Client: The target is the bacterial thiamine biosynthesis protein ThiS: MNLIINGENREIIHSSTVLELLQELSLNPEITIVERNLEIVGKELYGNEPIAAGDAIEIIRFMGGG

The starting antibody Fv, numbered sequentially along each chain, is: VH: QVQLQQSGPEDVKPGASVKISCKASGYPIKSQIGFWNWVKQSPGKGLEWLAHIDPYGTTKYNPSLKSRATLTVDKSSSTVYLELRSLTSEDSSVYYCARFQNYVGTPDTSYWGQGTTVTVSS VL: DIVMTQTPSSLPVSLGDQASISCRSSQSLLDDFGVDVLEWYLQKPGQSPKLLIYKASNRMSGVPDRFSGSGSGTDFTLKISRVEAEDLGIYYCFQTYENPLTFGAGTKLELK

Structure prediction before any mutation:
Amino acid sequence: MNLIINGENREIIHSSTVLELLQELSLNPEITIVERNLEIVGKELYGNEPIAAGDAIEIIRFMGGG
Amino acid sequence: QVQLQQSGPEDVKPGASVKISCKASGYPIKSQIGFWNWVKQSPGKGLEWLAHIDPYGTTKYNPSLKSRATLTVDKSSSTVYLELRSLTSEDSSVYYCARFQNYVGTPDTSYWGQGTTVTVSS
Amino acid sequence: DIVMTQTPSSLPVSLGDQASISCRSSQSLLDDFGVDVLEWYLQKPGQSPKLLIYKASNRMSGVPDRFSGSGSGTDFTLKISRVEAEDLGIYYCFQTYENPLTFGAGTKLELK
């Protein structure tokens, strides 16, 4: 599926949740913050938050450790 | 383009409190994904990070503030506030607000206000 | 707290000189992803700080290629290959690896 990640179109092959997306991108969930379609996704929800084609995903690193 | 507009200069006496504001406007500010920060600069001196609030609403403060500061956000107006209490002459400085986004896989962003001068005089 | 040590504190130059500014952190800024969480800022007189370099070596859009950042872990360098008048001001390194976030003390780039 294609997502808009940090303003750029990206093809994602192996993921259906936010957690799986972070794993596919080789990102550490403990130091990331994710916004899906202008809604902050709580870290406890990563494993259950679905992603869909055309989703706008913003991913930043935590500042100041985790 | 994002613009951060800060409230005007403050002249206050020792022991007083001030509350400075920082209003964000411009395209991408609808996103909640950013850290709001306050940074102090004393006359002729360097920059000192004071505080930030993360996208979850958690605030962190530099211990140098000794619990004399409160950072708040009004999401409806895209305005960030810094309240400083029990002011001394050491607090006379320019105070900047800044919004940082440490993106993954794309360039970071760093937006700064014009600064607010606070003068504490007896 | 992570201490950021900048040298020199003042760097007098002639226009067209190469300039080199050092920043050393008291602990590694290299994160688990292999990213150095280190930024360089320039503050010109009367202006707010402006981000030049993020993640140790990446230039922000609009920053001339005469600016280059290098280094990793604890030792970082900002180089300006040919100083122009618009480059004068105070340079700060900044770490966002851990709280409190800390700046270096600054390096003033000024004409001889």
């Amino acid at each position: 599926m294609n997502l808009i990640i940090n303003g750029e179109n990206r093809e994602i092959i192996h993921s259906s949740t936010v957690l799986e997306l972070l794993q596919e991108l080789s990102l550490n969930p403990e130091i990331t913050i994710v916004e899906r379609n202008l809604e902050i996704v709580g870290k406890e929800l990563y494993g259950n938050e679905p992603i869909a084609a055309g989703d706008a995903i913003e991913i930043i690193r935590f500042m100041g450790g985790g | 383009q994002v613009q951060l507009q800060q409230s005007g200069p403050e002249d206050v006496k020792p022991g007083a409190s001030v509350k400075i504001s920082c209003k964000a406007s411009g395209y991408p500010i609808k996103s909640q994904i950013g850290f709001w920060n306050w940074v102090k600069q004393s006359p002729g001196k360097g920059l000192e990070w004071l505080a930030h609030i993360d996208p979850y609403g958690t605030t962190k403060y530099n211990p140098s503030l000794k619990s004399r500061a409160t950072l708040t956000v009004d999401k409806s107006s895209s305005t960030v506030y810094l309240e400083l209490r029990s002011l001394t002459s050491e607090d006379s400085s320019v105070y900047y607000c800044a919004r940082f986004q440490n993106y993954v896989g794309t360039p970071d962003t760093s937006y700064w206000g014009q600064g607010t001068t606070v003068t504490v005089s007896s | 707290d992570i201490v950021m040590t900048q040298t020199p504190s003042s760097l007098p130059v002639s226009l067209g000189d190469q300039a080199s500014i050092s920043c050393r952190s008291s602990q590694s800024l290299l994160d688990d992803f292999g990213v150095d969480v280190l930024e360089w800022y320039l503050q010109k007189p009367g202006q707010s700080p402006k981000l030049l370099i993020y993640k140790a070596s990446n230039r922000m859009s609009g920053v001339p290629d005469r600016f280059s950042g290098s280094g990793s872990g604890t030792d970082f360098t900002l180089k300006i290959s040919r100083v122009e008048a618009e480059d004068l001001g105070i340079y700060y390194c900044f770490q966002t690896y851990e709280n409190p976030l800390t700046f270096g003390a600054g390096t003033k780039l000024e004409l001889k």

Consultant: All structures and binding changes here are a computational model's predictions, not measurements.

Client: The first mutant has valine in place of heavy Ile33, which packs against target Ile33, Val34, Glu35, Glu58 and Ile60, and threonine in place of light Tyr97, whose backbone bonds to target Gly65. What happens?

Consultant: Predicted affinity falls, so the start remains the parent sequence. Threonine keeps the backbone bond, while valine loses target Ile33 and Val34. Thinner packing may contribute, but either change could be responsible.

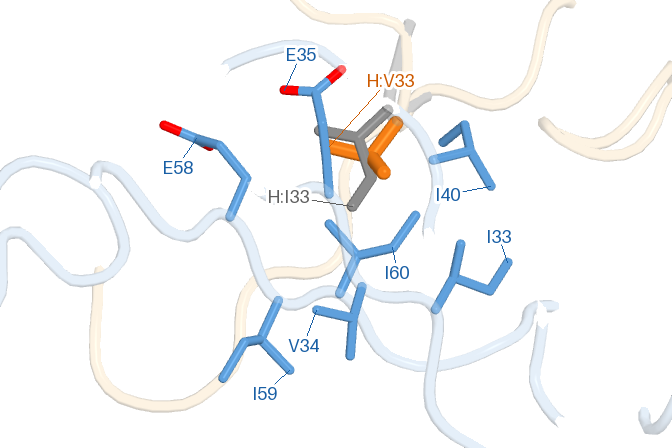
Valine in place of heavy Ile33 near target Ile33, Val34, Glu35 and Ile60, with the old side chain gray, the new orange and the target blue. Each close-up shows one of several predicted models, with close polar atoms joined by dashes; the text follows the consensus of the predictions, so the two can differ.

Client: What about tryptophan in place of heavy Ile33, with isoleucine in place of heavy Gly34, which only grazes target Ile60?

Consultant: Predicted affinity falls sharply. Tryptophan touches only target Ile40, the antibody shifts, and heavy Gln32 loses its hydrogen bonds to target Glu35 and Leu38. The pair probably crowds this loop.

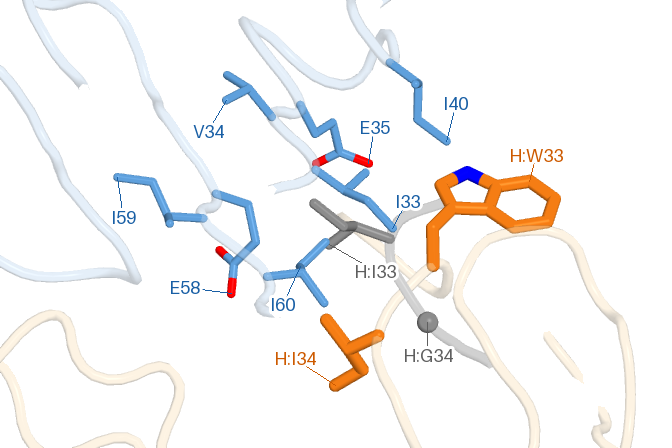
Tryptophan and isoleucine in place of heavy Ile33 and Gly34, near target Ile33, Ile40 and Ile60.

Client: And tyrosine in place of heavy Gln101, which brushes target Ile60?

Consultant: That lowers predicted affinity. The ring finds no steady contact, and heavy Tyr103 loses its hydrogen bond to target Glu58, suggesting a disturbed loop.

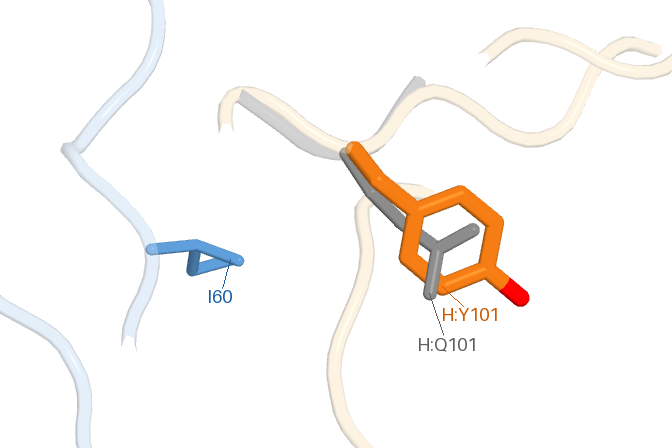
Tyrosine in place of heavy Gln101, with target Ile60.

Client: Suppose we put glycine in place of heavy Asp54, which lies against target Phe62, and arginine in place of heavy Phe100, against target Met63?

Consultant: The fall in predicted affinity is large. Glycine loses the Phe62 contact. Arginine still reaches Met63, but a charge probably suits that oily side chain poorly. The two effects cannot be separated.

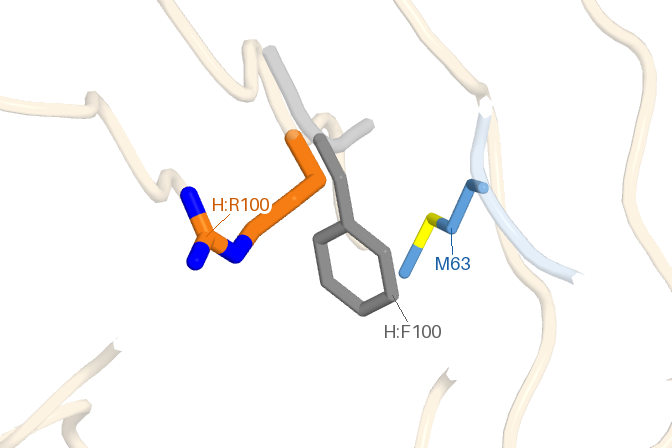
Arginine in place of heavy Phe100, with target Met63.

Client: Heavy Tyr103 packs against target Asn6 and Ile60 and bonds to Glu58. Heavy Val104 touches target Leu27 and Ile60, its backbone bonding to Asn6 and Ile59. What about valine in place of Tyr103 and tryptophan in place of Val104?

Consultant: Predicted affinity falls steeply. Tryptophan keeps the backbone bonds and reaches target Ile5, Arg10 and Leu25, but both positions lose Ile60, and the Glu58 bond goes. The added contacts apparently cannot compensate.

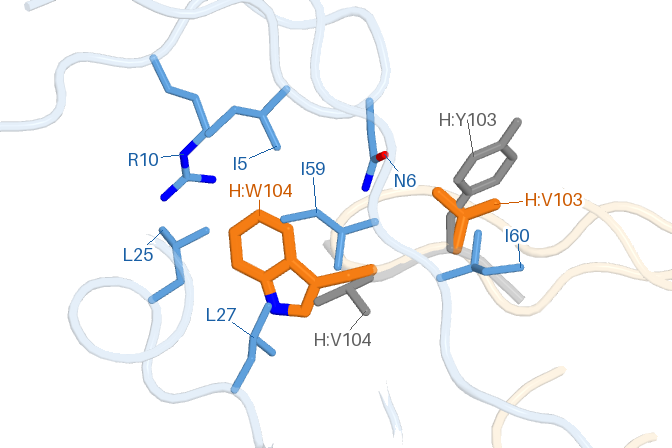
Valine and tryptophan in place of heavy Tyr103 and Val104, near target Asn6, Leu27, Ile59 and Ile60.

Client: How does tyrosine fare in place of heavy Ser31, which hydrogen-bonds to target Glu35?

Consultant: Predicted affinity falls. Tyrosine trades that bond for packing against target Leu38, and heavy Gln32 loses target Ile40. In this setting the trade seems unfavorable.

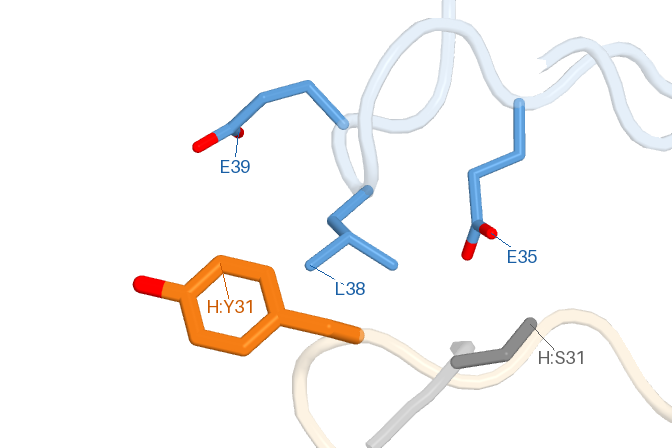
Tyrosine in place of heavy Ser31, near target Glu35 and Leu38.

Client: Consider arginine in place of heavy Tyr56, which covers target Ile33, Ile40, Lys43 and Phe62, plus leucine in place of light Tyr97, backbone-bonded to target Gly65.

Consultant: Together they bring a large fall in predicted affinity. Leucine keeps the backbone bond, but arginine retains only Phe62. A positive charge likely suits this hydrophobic patch beside a lysine badly, though leucine may share the blame.

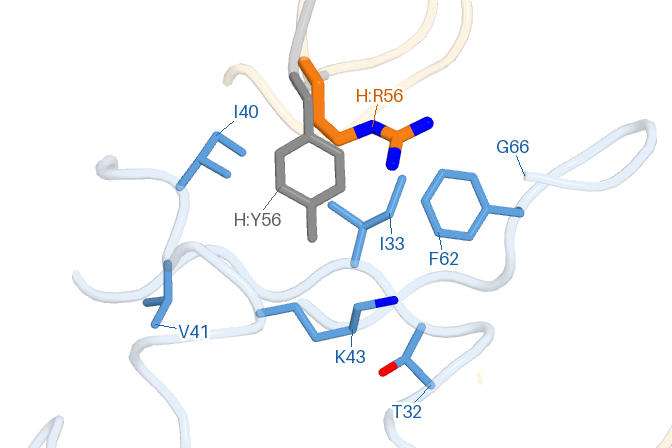
Arginine in place of heavy Tyr56, near target Ile33, Ile40, Lys43 and Phe62.

Client: And asparagine in place of light Phe33, which rests against target Leu27, Asn28 and Ile31?

Consultant: Predicted affinity rises, and this becomes the parent sequence. Asparagine still touches Leu27 and Ile31 and hydrogen-bonds to the backbone of Asn28, while light Asp31 also reaches Ile31. The amide probably satisfies a backbone group that a phenyl ring cannot.

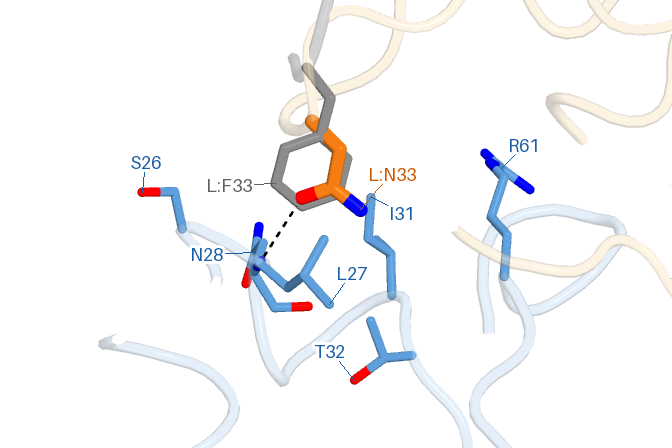
Asparagine in place of light Phe33, near target Leu27, Asn28 and Ile31.

Client: What about threonine in place of heavy Lys60, which has no steady target contact, and glutamine in place of heavy Asn102, whose backbone pairs with target Arg61?

Consultant: With a rise in predicted affinity, both changes join the parent sequence. Threonine makes no steady contact either. Glutamine keeps the backbone bond and packs against target Met63, and light Tyr97 gains a backbone bond to target Gly66, although heavy Tyr103 loses its Glu58 bond. A better hold on the target's tail may explain it, but neither change is isolated.

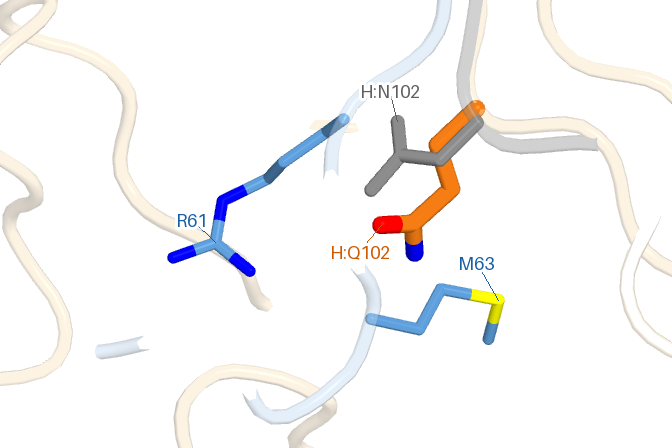
Glutamine in place of heavy Asn102, with target Arg61 and Met63.

Client: Take phenylalanine in place of heavy Tyr56, on its hydrophobic patch, and glutamine in place of light Tyr97, now backbone-bonded to target Gly65 and Gly66.

Consultant: Predicted affinity falls. Phenylalanine keeps the same contacts, whereas glutamine bonds to target Arg61 and releases both glycines. Losing the tail is a plausible cause, though the missing heavy-chain hydroxyl could matter.

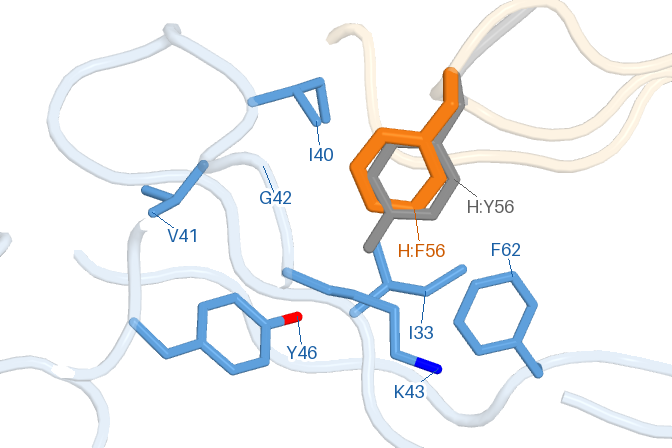
Phenylalanine in place of heavy Tyr56, near target Ile33, Ile40, Lys43 and Phe62.

Client: And serine in place of heavy Phe35, which touches target Ile33, Ile60, Phe62 and Met63, with aspartate in place of light Asn99, which skims target Met63 and Gly64?

Consultant: Here predicted affinity falls a long way. Aspartate gains a backbone bond to Gly64, but serine merely grazes Met63. Removing the ring probably hollows out the hydrophobic center, although the new charge may also cost something.

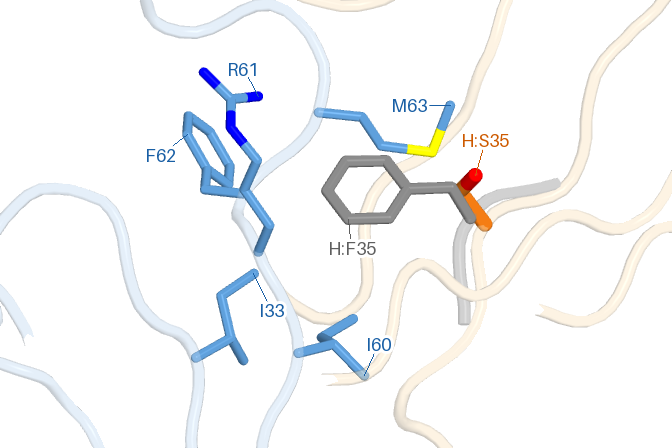
Serine in place of heavy Phe35, near target Ile33, Ile60, Phe62 and Met63.

Client: What about glutamine in place of heavy Tyr103, against target Asn6 and Ile60, and serine in place of light Thr96, which touches target Met63 and bonds to Arg61 and Gly64?

Consultant: The result is a fall in predicted affinity. Serine preserves those contacts, while glutamine exchanges the ring's packing for a hydrogen bond to target Glu58. That hints that the packing matters more, without clearing serine.

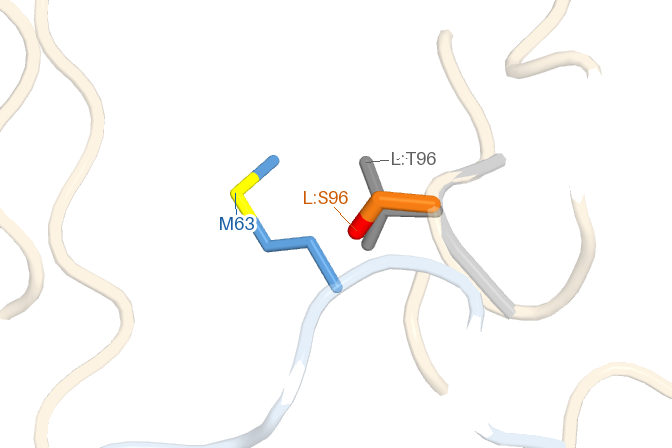
Serine in place of light Thr96, with target Met63.

Client: Suppose we put valine in place of heavy Gln101, which brushes target Ile60, and phenylalanine in place of heavy Gly105, which has no steady contact?

Consultant: Predicted affinity rises, making this the parent sequence. Valine packs against Ile60, and phenylalanine reaches target Arg10, Leu25 and Leu27, although heavy Ile33 loses some contacts. Both plausibly bury more nonpolar surface, so neither gets sole credit.

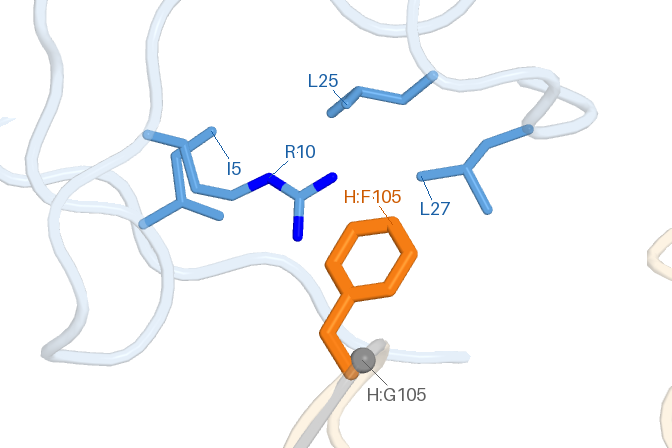
Phenylalanine in place of heavy Gly105, near target Arg10, Leu25 and Leu27.

Client: And alanine in place of heavy Ile33, now touching target Ile33, Glu35 and Ile60?

Consultant: Predicted affinity holds about level, and the parent sequence stays. Alanine keeps Glu35 and Ile60, so a long side chain seems dispensable here. That cautions against blaming valine alone in the first mutant.

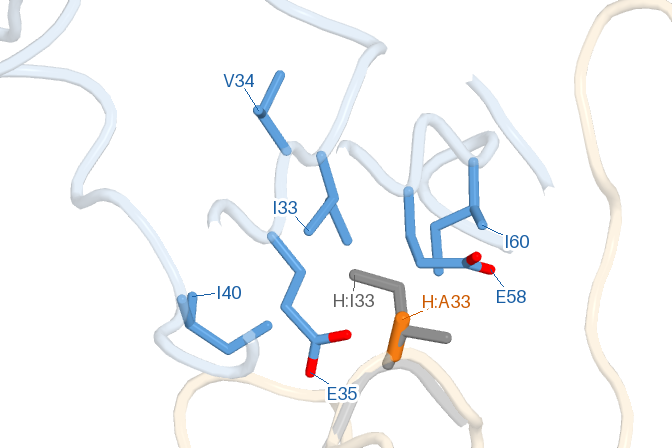
Alanine in place of heavy Ile33, near target Ile33, Glu35 and Ile60.

Client: On this parent sequence, what about tyrosine in place of heavy Ser31, still bonded to target Glu35?

Consultant: Predicted affinity is essentially unchanged, so serine stays. Tyrosine again swaps the bond for target Leu38. Heavy Gln32 loses its hydrogen bonds, while heavy Ile33 regains target Glu58. The contacts do not explain why the earlier penalty disappears.

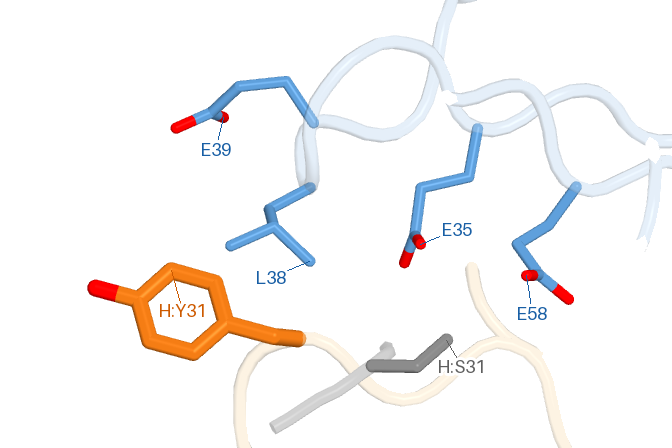
Tyrosine in place of heavy Ser31, near target Glu35, Leu38 and Glu58.

Client: Which design comes out best?

Consultant: The one carrying light Asn33 and heavy Thr60, Val101, Gln102 and Phe105, with a confidently modelled interface and predicted affinity far above the start: VH: QVQLQQSGPEDVKPGASVKISCKASGYPIKSQIGFWNWVKQSPGKGLEWLAHIDPYGTTTYNPSLKSRATLTVDKSSSTVYLELRSLTSEDSSVYYCARFVQYVFTPDTSYWGQGTTVTVSS VL: DIVMTQTPSSLPVSLGDQASISCRSSQSLLDDNGVDVLEWYLQKPGQSPKLLIYKASNRMSGVPDRFSGSGSGTDFTLKISRVEAEDLGIYYCFQTYENPLTFGAGTKLELK

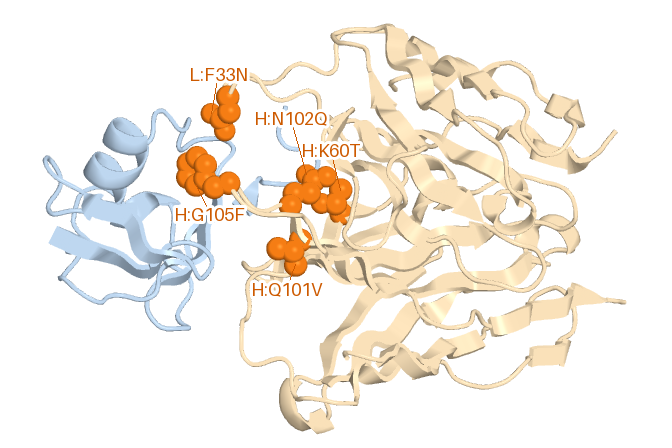
The final complex, with the target pale blue, the antibody pale orange and changed side chains as orange spheres.

Client: What does this target want from a binder?

Consultant: The predictions favor hydrophobic cover over target Ile33, Ile40, Ile60, Phe62 and Met63, supplied by aromatic heavy Phe35, Tyr56, Phe100 and Tyr103 and compact Val101. They also favor a ring at heavy 105 against target Leu25 and Leu27, and a small amide at light 33 for the backbone of target Asn28.

Favored designs keep backbone bonds from heavy Gln102 and Val104 to target Arg61 and Ile59, and from light Thr96 and Tyr97 to the glycine tail, plus light Asp31's salt bridge to target Arg61.

The predictions argue against crowding heavy 33 and 34, tyrosine at heavy 101, and replacing the central rings with small, polar or charged residues. Many of these lessons come from paired changes, so individual preferences remain inferences.